The target was a protein from Photorhabdus luminescens subsp. laumondii TTO1, encoded in genome segment 7/17.

Target sequence: MIAVDTNIVLRYLLQDDANQSQKANALFEGKQKILITDVVLVETIWTLRGKRYLLPKEALIEVLHRLIEEPNVVFEDGHALWCALDDYINAKPIKCGGKTKQADFADALIVNKSQRYGIKNKKSVSPLYTFDKAALEIDGTEEP

Starting binder sequence: MDPQALVQLFRNDLPSMTPEEAREKVKELFEEFGSDDPREVERYANFFAFLVKSYKRYGRNIALRGLIKFFI

Co-folded model of the target and the binder:
Amino acid sequence: MIAVDTNIVLRYLLQDDANQSQKANALFEGKQKILITDVVLVETIWTLRGKRYLLPKEALIEVLHRLIEEPNVVFEDGHALWCALDDYINAKPIKCGGKTKQADFADALIVNKSQRYGIKNKKSVSPLYTFDKAALEIDGTEEP
Amino acid sequence: MDPQALVQLFRNDLPSMTPEEAREKVKELFEEFGSDDPREVERYANFFAFLVKSYKRYGRNIALRGLIKFFI
Repeated sequence: MIAVDTNIVLRYLLQDDANQSQKANALFEGKQKILITDVVLVETIWTLRGKRYLLPKEALIEVLHRLIEEPNVVFEDGHALWCALDDYINAKPIKCGGKTKQADFADALIVNKSQRYGIKNKKSVSPLYTFDKAALEIDGTEEP
Repeated sequence: MDPQALVQLFRNDLPSMTPEEAREKVKELFEEFGSDDPREVERYANFFAFLVKSYKRYGRNIALRGLIKFFI
């Protein structure tokens, strides 16, 4: 099993550098399992959404679907990842200061990883407290 | 619910289903043998509908790997 950082994932997804993307392709198309940690996953989605790439939510969802479908990719907790993606897709947009806002993928992952920690350790971890109005549309969140 | 029961559903029945049929079948299994938590039921149902889509788009091996990632 090997692990990859955010830049390797981005070169693979974007195919935007002839040399580095070819090297990333060789890793993903090889025989070894590839760990993508939660930190790398969140940074990847945040970078793709951010000012450099400006991907819309629908495209970010497709990136997550593609990574789940990648033959050699494994995650820290695939169950938590799927639940986070489901919450991200279904979180209702809100109006805030004349703008439409939606929960980020990271917000959904935080909630679901917290709940999975509780299940794995036989402890209740609820609610997740947040100040983010958009994140409150995710089940299991509360405002303090 | 035992993950092995869901794996057997995937192997035996999912290839012949639509995404909506898979969703309903998972809900039936959870009502009979699984959790009463509606959020958990819906998450599993949506996941198996996704697996049917992956199977139809990319074939059995991709969908099976998606299933394994969900339980590991």

All structures and binding effects described here were computed, and none was measured.

The first variant changed binder glutamate 42 to arginine, and the predicted outcome was a large gain of affinity. Glu42, in helix 3, had made no stable contact. Arg42 formed salt bridges with target Asp86 and Asp87 and lay against Asn90, so the gain probably came from presenting a positive charge to this acidic patch. The variant became the best design so far.

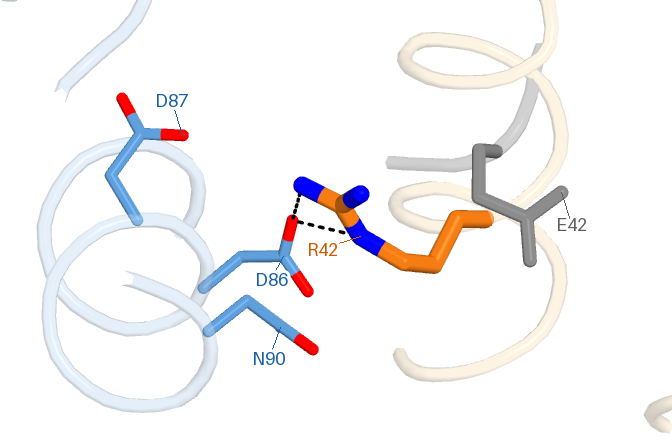
Binder glutamate 42 (old side chain, gray) to arginine (new, orange), with target Asp86, Asp87 and Asn90 (blue). Dashes in these pictures mark polar contacts in a single prediction; some don't hold up in repeat predictions, and the text doesn't count them.

Changing phenylalanine 50 to tyrosine and phenylalanine 71 to threonine was a probable major impairment. Phe50 had nestled against target His65, Ile68, Glu69 and Trp82, and Phe71 against His79 and Trp82. No reliable complex emerged, perhaps because both sites near target Trp82 became more polar.

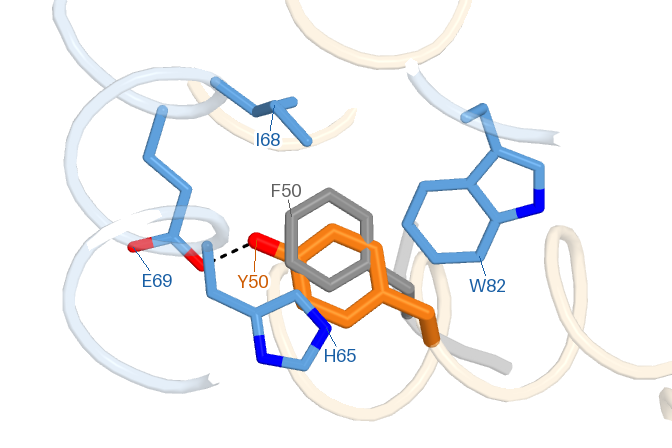
Phenylalanine 50 to tyrosine, with target His65, Ile68, Glu69 and Trp82.

Replacing arginine 39 with methionine, arginine 42 with tryptophan, arginine 43 with lysine and arginine 57 with aspartate appeared to leave predicted affinity far lower. These helix 3 arginines had formed salt bridges with target Glu69, Asp86, Asp87 and Asp139. Only position 43 stayed positive, which may explain why the binder could not be placed with confidence.

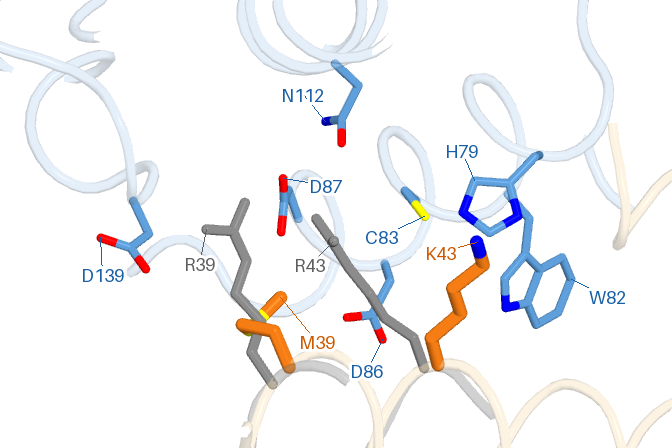
Arginine 43 to lysine and arginine 39 to methionine, overlaid on the earlier pose, with target residues including Asp86, Asp87 and Asp139.

For asparagine 46 to valine with phenylalanine 47 to tyrosine, the prediction was a large loss of affinity. Asn46 had hydrogen-bonded to target Asp86, which a valine side chain cannot do, and tyrosine added a hydroxyl to the ring that had rested on target Trp82. The binding mode became uncertain, and either replacement could have been responsible.

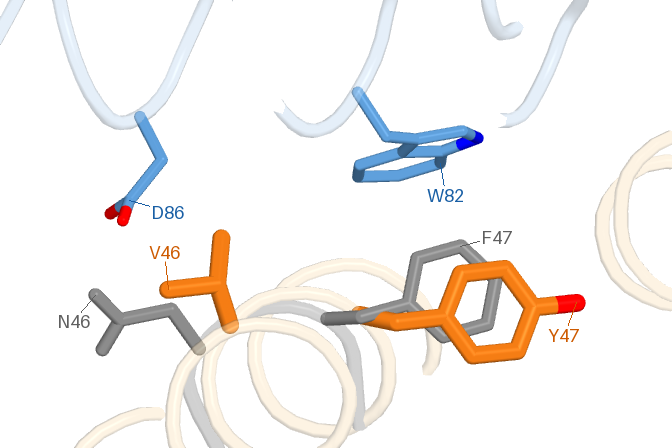
Phenylalanine 47 to tyrosine and asparagine 46 to valine, with target Trp82 and Asp86.

Phenylalanine 50 to arginine with arginine 65 to leucine was a probable severe impairment. No dependable pose was found. Binder Arg65 had held no lasting contact in this background, so the likelier cause was a charged side chain displacing the ring beside target Ile68 and Trp82.

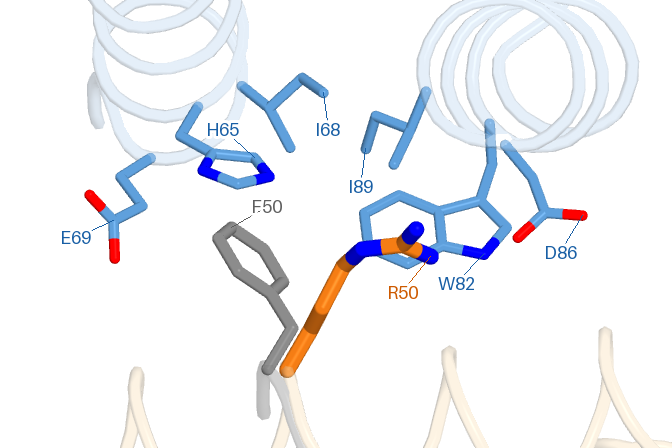
Phenylalanine 50 to arginine, overlaid on the earlier pose, with target residues including His65, Ile68, Glu69 and Trp82.

Arginine 43 to histidine with isoleucine 72 to glutamine seemed to leave predicted affinity much higher. His43 kept the contacts with target Trp82 and Cys83, gave up salt bridges to Asp86 and Asp87, and hydrogen-bonded to Asp87 instead. Its predecessor's bond to target Asn112 passed to binder Arg39, which also reached Gln115 but lost its salt bridge to Asp139. At the binder's C-terminus, where Ile72 had made no stable contact, Gln72 grazed target Phe75 and Arg116. A smaller residue at 43 may have relieved crowding among the arginines, although neither replacement was tested alone. Both were carried forward.

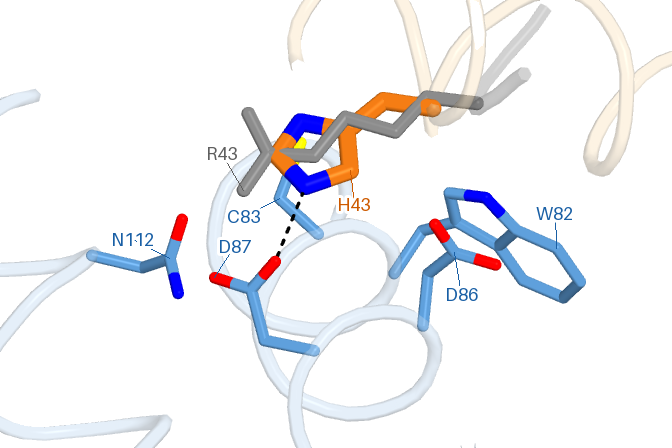
Arginine 43 to histidine, with target Trp82, Cys83, Asp86, Asp87 and Asn112.

The next variant combined arginine 42 to proline, asparagine 46 to histidine, tyrosine 58 to methionine and arginine 65 to leucine. A steep loss of affinity was predicted. The original residues had engaged target Asp86, Asp87, Glu69 and Pro71, and the new complex could not be modelled reliably. Proline was a plausible cause, since it removed the salt bridges at 42 and tends to break helices.

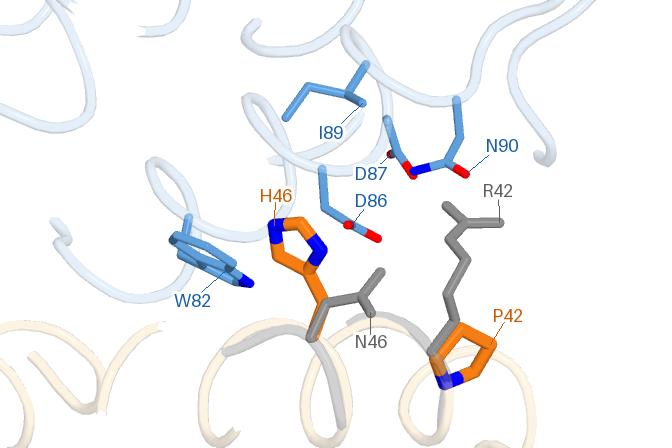
Asparagine 46 to histidine and arginine 42 to proline, overlaid on the earlier pose, with target residues including Asp86, Asp87 and Asn90.

Serine 54 to aspartate with lysine 69 to proline was a probable large setback. Ser54 had hydrogen-bonded to target Glu69, whereas Asp54 set a like charge beside it. Binder Lys69, in helix 4, had bonded to the backbone of target Ile68, Glu70 and Val73, but proline only brushed Gly78 and His79. Both changes plausibly contributed.

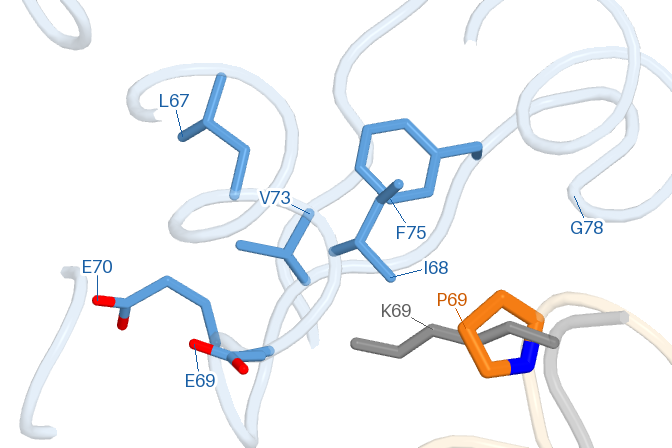
Lysine 69 to proline, with target residues including Ile68, Glu70, Val73 and Phe75.

Arginine 42 to lysine with histidine 43 to tyrosine appeared to lower computed affinity sharply. The binder adopted a different pose, in which Lys42 made no persistent contact and Tyr43 touched target Cys83 and Asp86 without the former bonds to Trp82 and Asp87. Keeping the charge at 42 was therefore insufficient in this pairing.

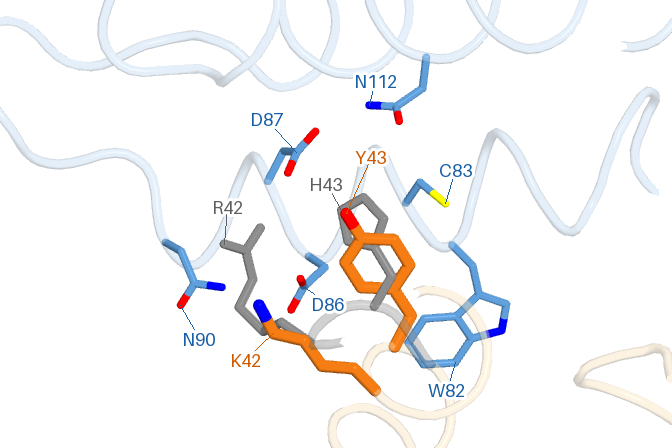
Histidine 43 to tyrosine and arginine 42 to lysine, with target residues including Cys83, Asp86 and Asp87.

For arginine 39 to proline with phenylalanine 70 to methionine, the predicted outcome was a large loss of affinity. Arg39 had bonded to target Asp87, Asn112 and Gln115, and Phe70 had lain against His79 and Trp82. The pose was unresolved, possibly because a polar anchor and an aromatic one were removed together.

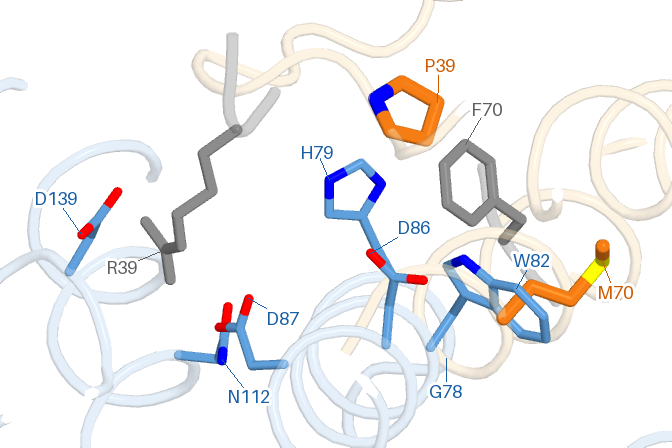
Arginine 39 to proline and phenylalanine 70 to methionine, overlaid on the earlier pose, with target residues including His79, Trp82, Asp87 and Asn112.

Lysine 69 to arginine with phenylalanine 70 to serine was a probable major impairment. No trustworthy complex was obtained. Serine was too small to cover target His79 and Trp82 as the ring had, and arginine may have fitted poorly among the target backbone groups that had held the lysine.

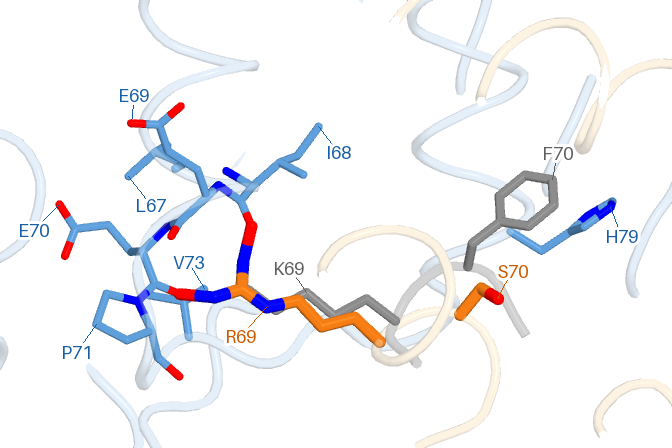
Lysine 69 to arginine and phenylalanine 70 to serine, with target residues including Ile68, Glu70, Val73 and His79.

Together, arginine 39 to glutamine, phenylalanine 50 to histidine, arginine 65 to glutamate and phenylalanine 70 to glutamate seemed to leave predicted affinity far lower. The pose was again uncertain. Two rings that had flanked target Trp82 became polar, and the binder grew more negative opposite an acidic surface, either of which could account for the result.

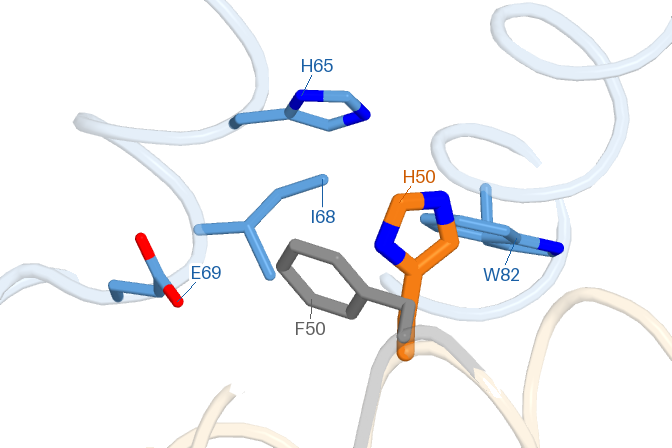
Phenylalanine 50 to histidine, overlaid on the earlier pose, with target His65, Ile68, Glu69 and Trp82.

For proline 3 to aspartate, essentially no change in affinity was predicted. This helix 1 position made no stable target contact with either residue, and the replacement was not kept.

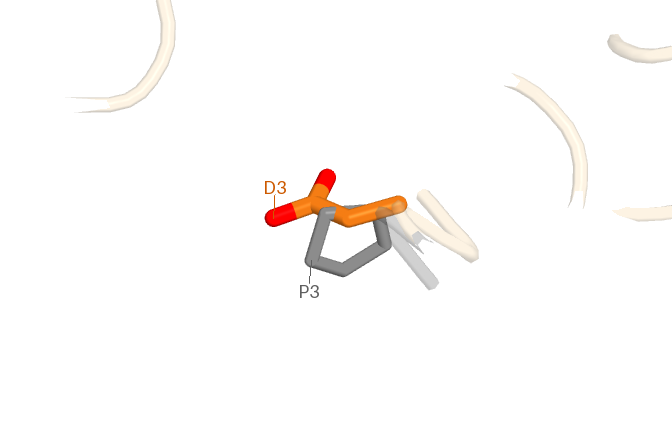
Proline 3 to aspartate, with no target residue near enough to draw.

Phenylalanine 50 to histidine with isoleucine 62 to asparagine was a probable large impairment. His50 still touched target His65 and Trp82 but no longer Ile68, and Asn62 lost the packing of Ile62 against Glu69 and Pro71. Both new residues hydrogen-bonded to target Glu69, which apparently did not make up for the lost nonpolar contact.

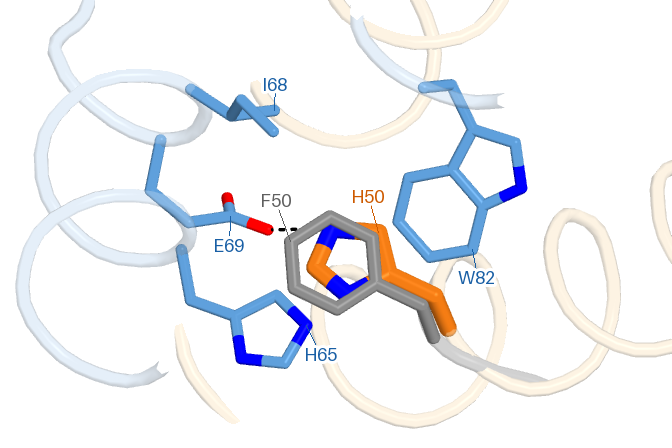
Phenylalanine 50 to histidine, with target His65, Ile68, Glu69 and Trp82.

On its own, phenylalanine 50 to isoleucine appeared to leave predicted affinity much lower. The binder had no well-defined placement. Hydrophobicity alone was evidently inadequate here, and the broad, flat ring was probably needed to span target His65, Ile68 and Trp82.

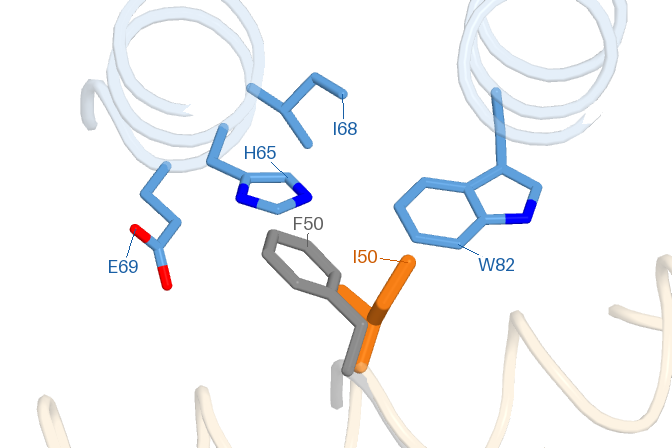
Phenylalanine 50 to isoleucine, overlaid on the earlier pose, with target His65, Ile68, Glu69 and Trp82.

Another variant combined alanine 5 to isoleucine, arginine 23 to alanine, serine 54 to threonine and glycine 66 to alanine. The predicted outcome was a gain of affinity. Thr54 kept the hydrogen bond to target Glu69 and added packing against it, while Ala66 lightly touched target Ile68 and may have steadied helix 4. Binder Lys69 and Gln72 gained bonds to the backbone of target His79 and Gly78, respectively. Positions 5 and 23 made no lasting target contact. The contributions could not be separated, and all four replacements entered the best design so far.

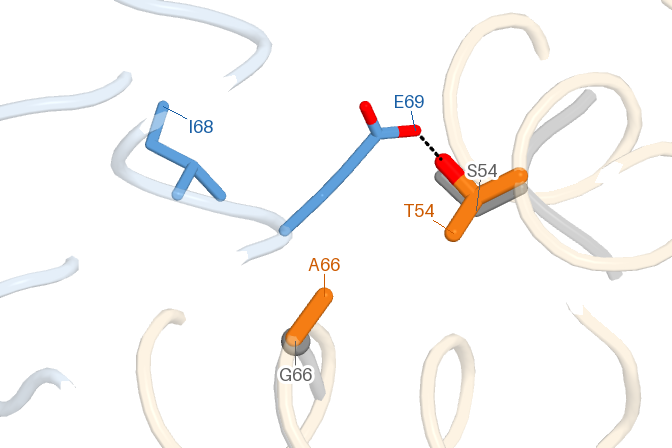
Serine 54 to threonine and glycine 66 to alanine, with target Ile68 and Glu69.

Arginine 39 to lysine, valine 52 to alanine, tyrosine 58 to leucine and arginine 65 to asparagine were together a probable wash. Lys39 kept the salt bridge to target Asp87 and bonded to the Asp139 backbone in place of Asn112 and Gln115. Leu58 still packed against target Glu69, Asn65 lost the bond to Pro71, and position 52 remained out of contact. A regained salt bridge from binder Arg57 to target Glu69 may have offset the losses. The variant was not adopted.

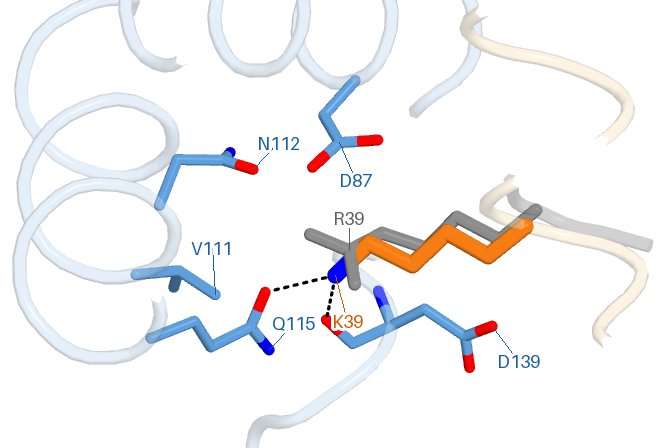
Arginine 39 to lysine, with target Asp87, Val111, Asn112, Gln115 and Asp139.

Tyrosine 58 to phenylalanine seemed to leave predicted affinity about where it was. Both rings rested on target Glu69, suggesting that the hydroxyl contributed little. Tyrosine was retained.

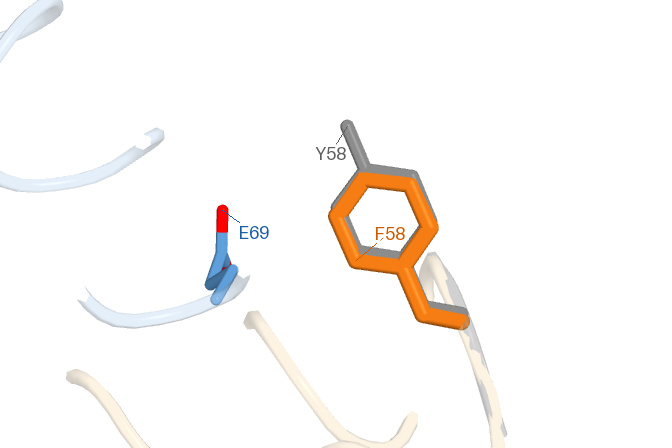
Tyrosine 58 to phenylalanine, with target Glu69.

For phenylalanine 50 to arginine alone, a loss of affinity was predicted. Arg50 formed a salt bridge with target Glu69 and still touched His65 and Trp82, but contact with Ile68 disappeared, as did the packing of binder Tyr58 and Ile62 against Glu69. The ion pair was apparently worth less than the packing it displaced.

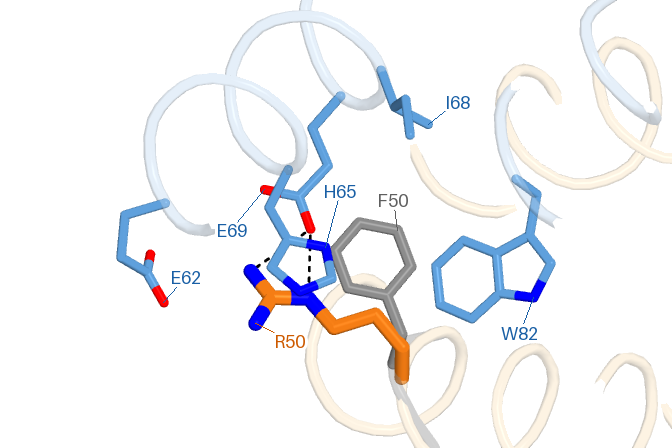
Phenylalanine 50 to arginine, with target Glu62, His65, Ile68, Glu69 and Trp82.

The best design overall differed from the start by Ile5, Ala23, Arg42, His43, Thr54, Ala66 and Gln72. Its interface was modelled with confidence, and its predicted binding was far better than that of the starting design.

Final binder sequence: MDPQILVQLFRNDLPSMTPEEAAEKVKELFEEFGSDDPREVRHYANFFAFLVKTYKRYGRNIALRALIKFFQ

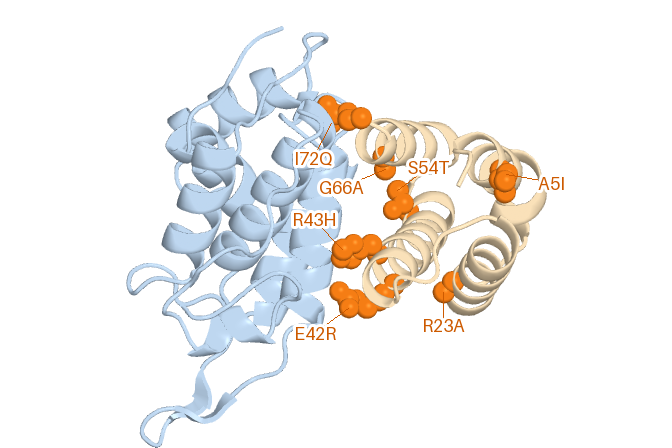
The final complex, with the target pale blue, the binder pale orange and side chains that differ from the start as orange spheres.

The predictions favored a binder whose helix 3 met target Asp86 and Asp87 with arginine at 42, a positive residue at 39 and hydrogen-bonding partners such as His43 and Asn46. They also favored phenylalanines around target Trp82, at binder positions 47, 70 and especially 50, where no alternative did as well. Target Glu69 suited a small hydroxyl-bearing residue at 54 and nonpolar packing from 58, which was tolerant, and 62. Binder Lys69 and Gln72 completed the interface by bonding to the target backbone. The predictions argued against replacing Phe50, even to gain a polar bond. On the weaker evidence of combined replacements, they also disfavored negative charge facing the target's acidic residues, prolines in the contact helices and polar substitutes for the other interface phenylalanines.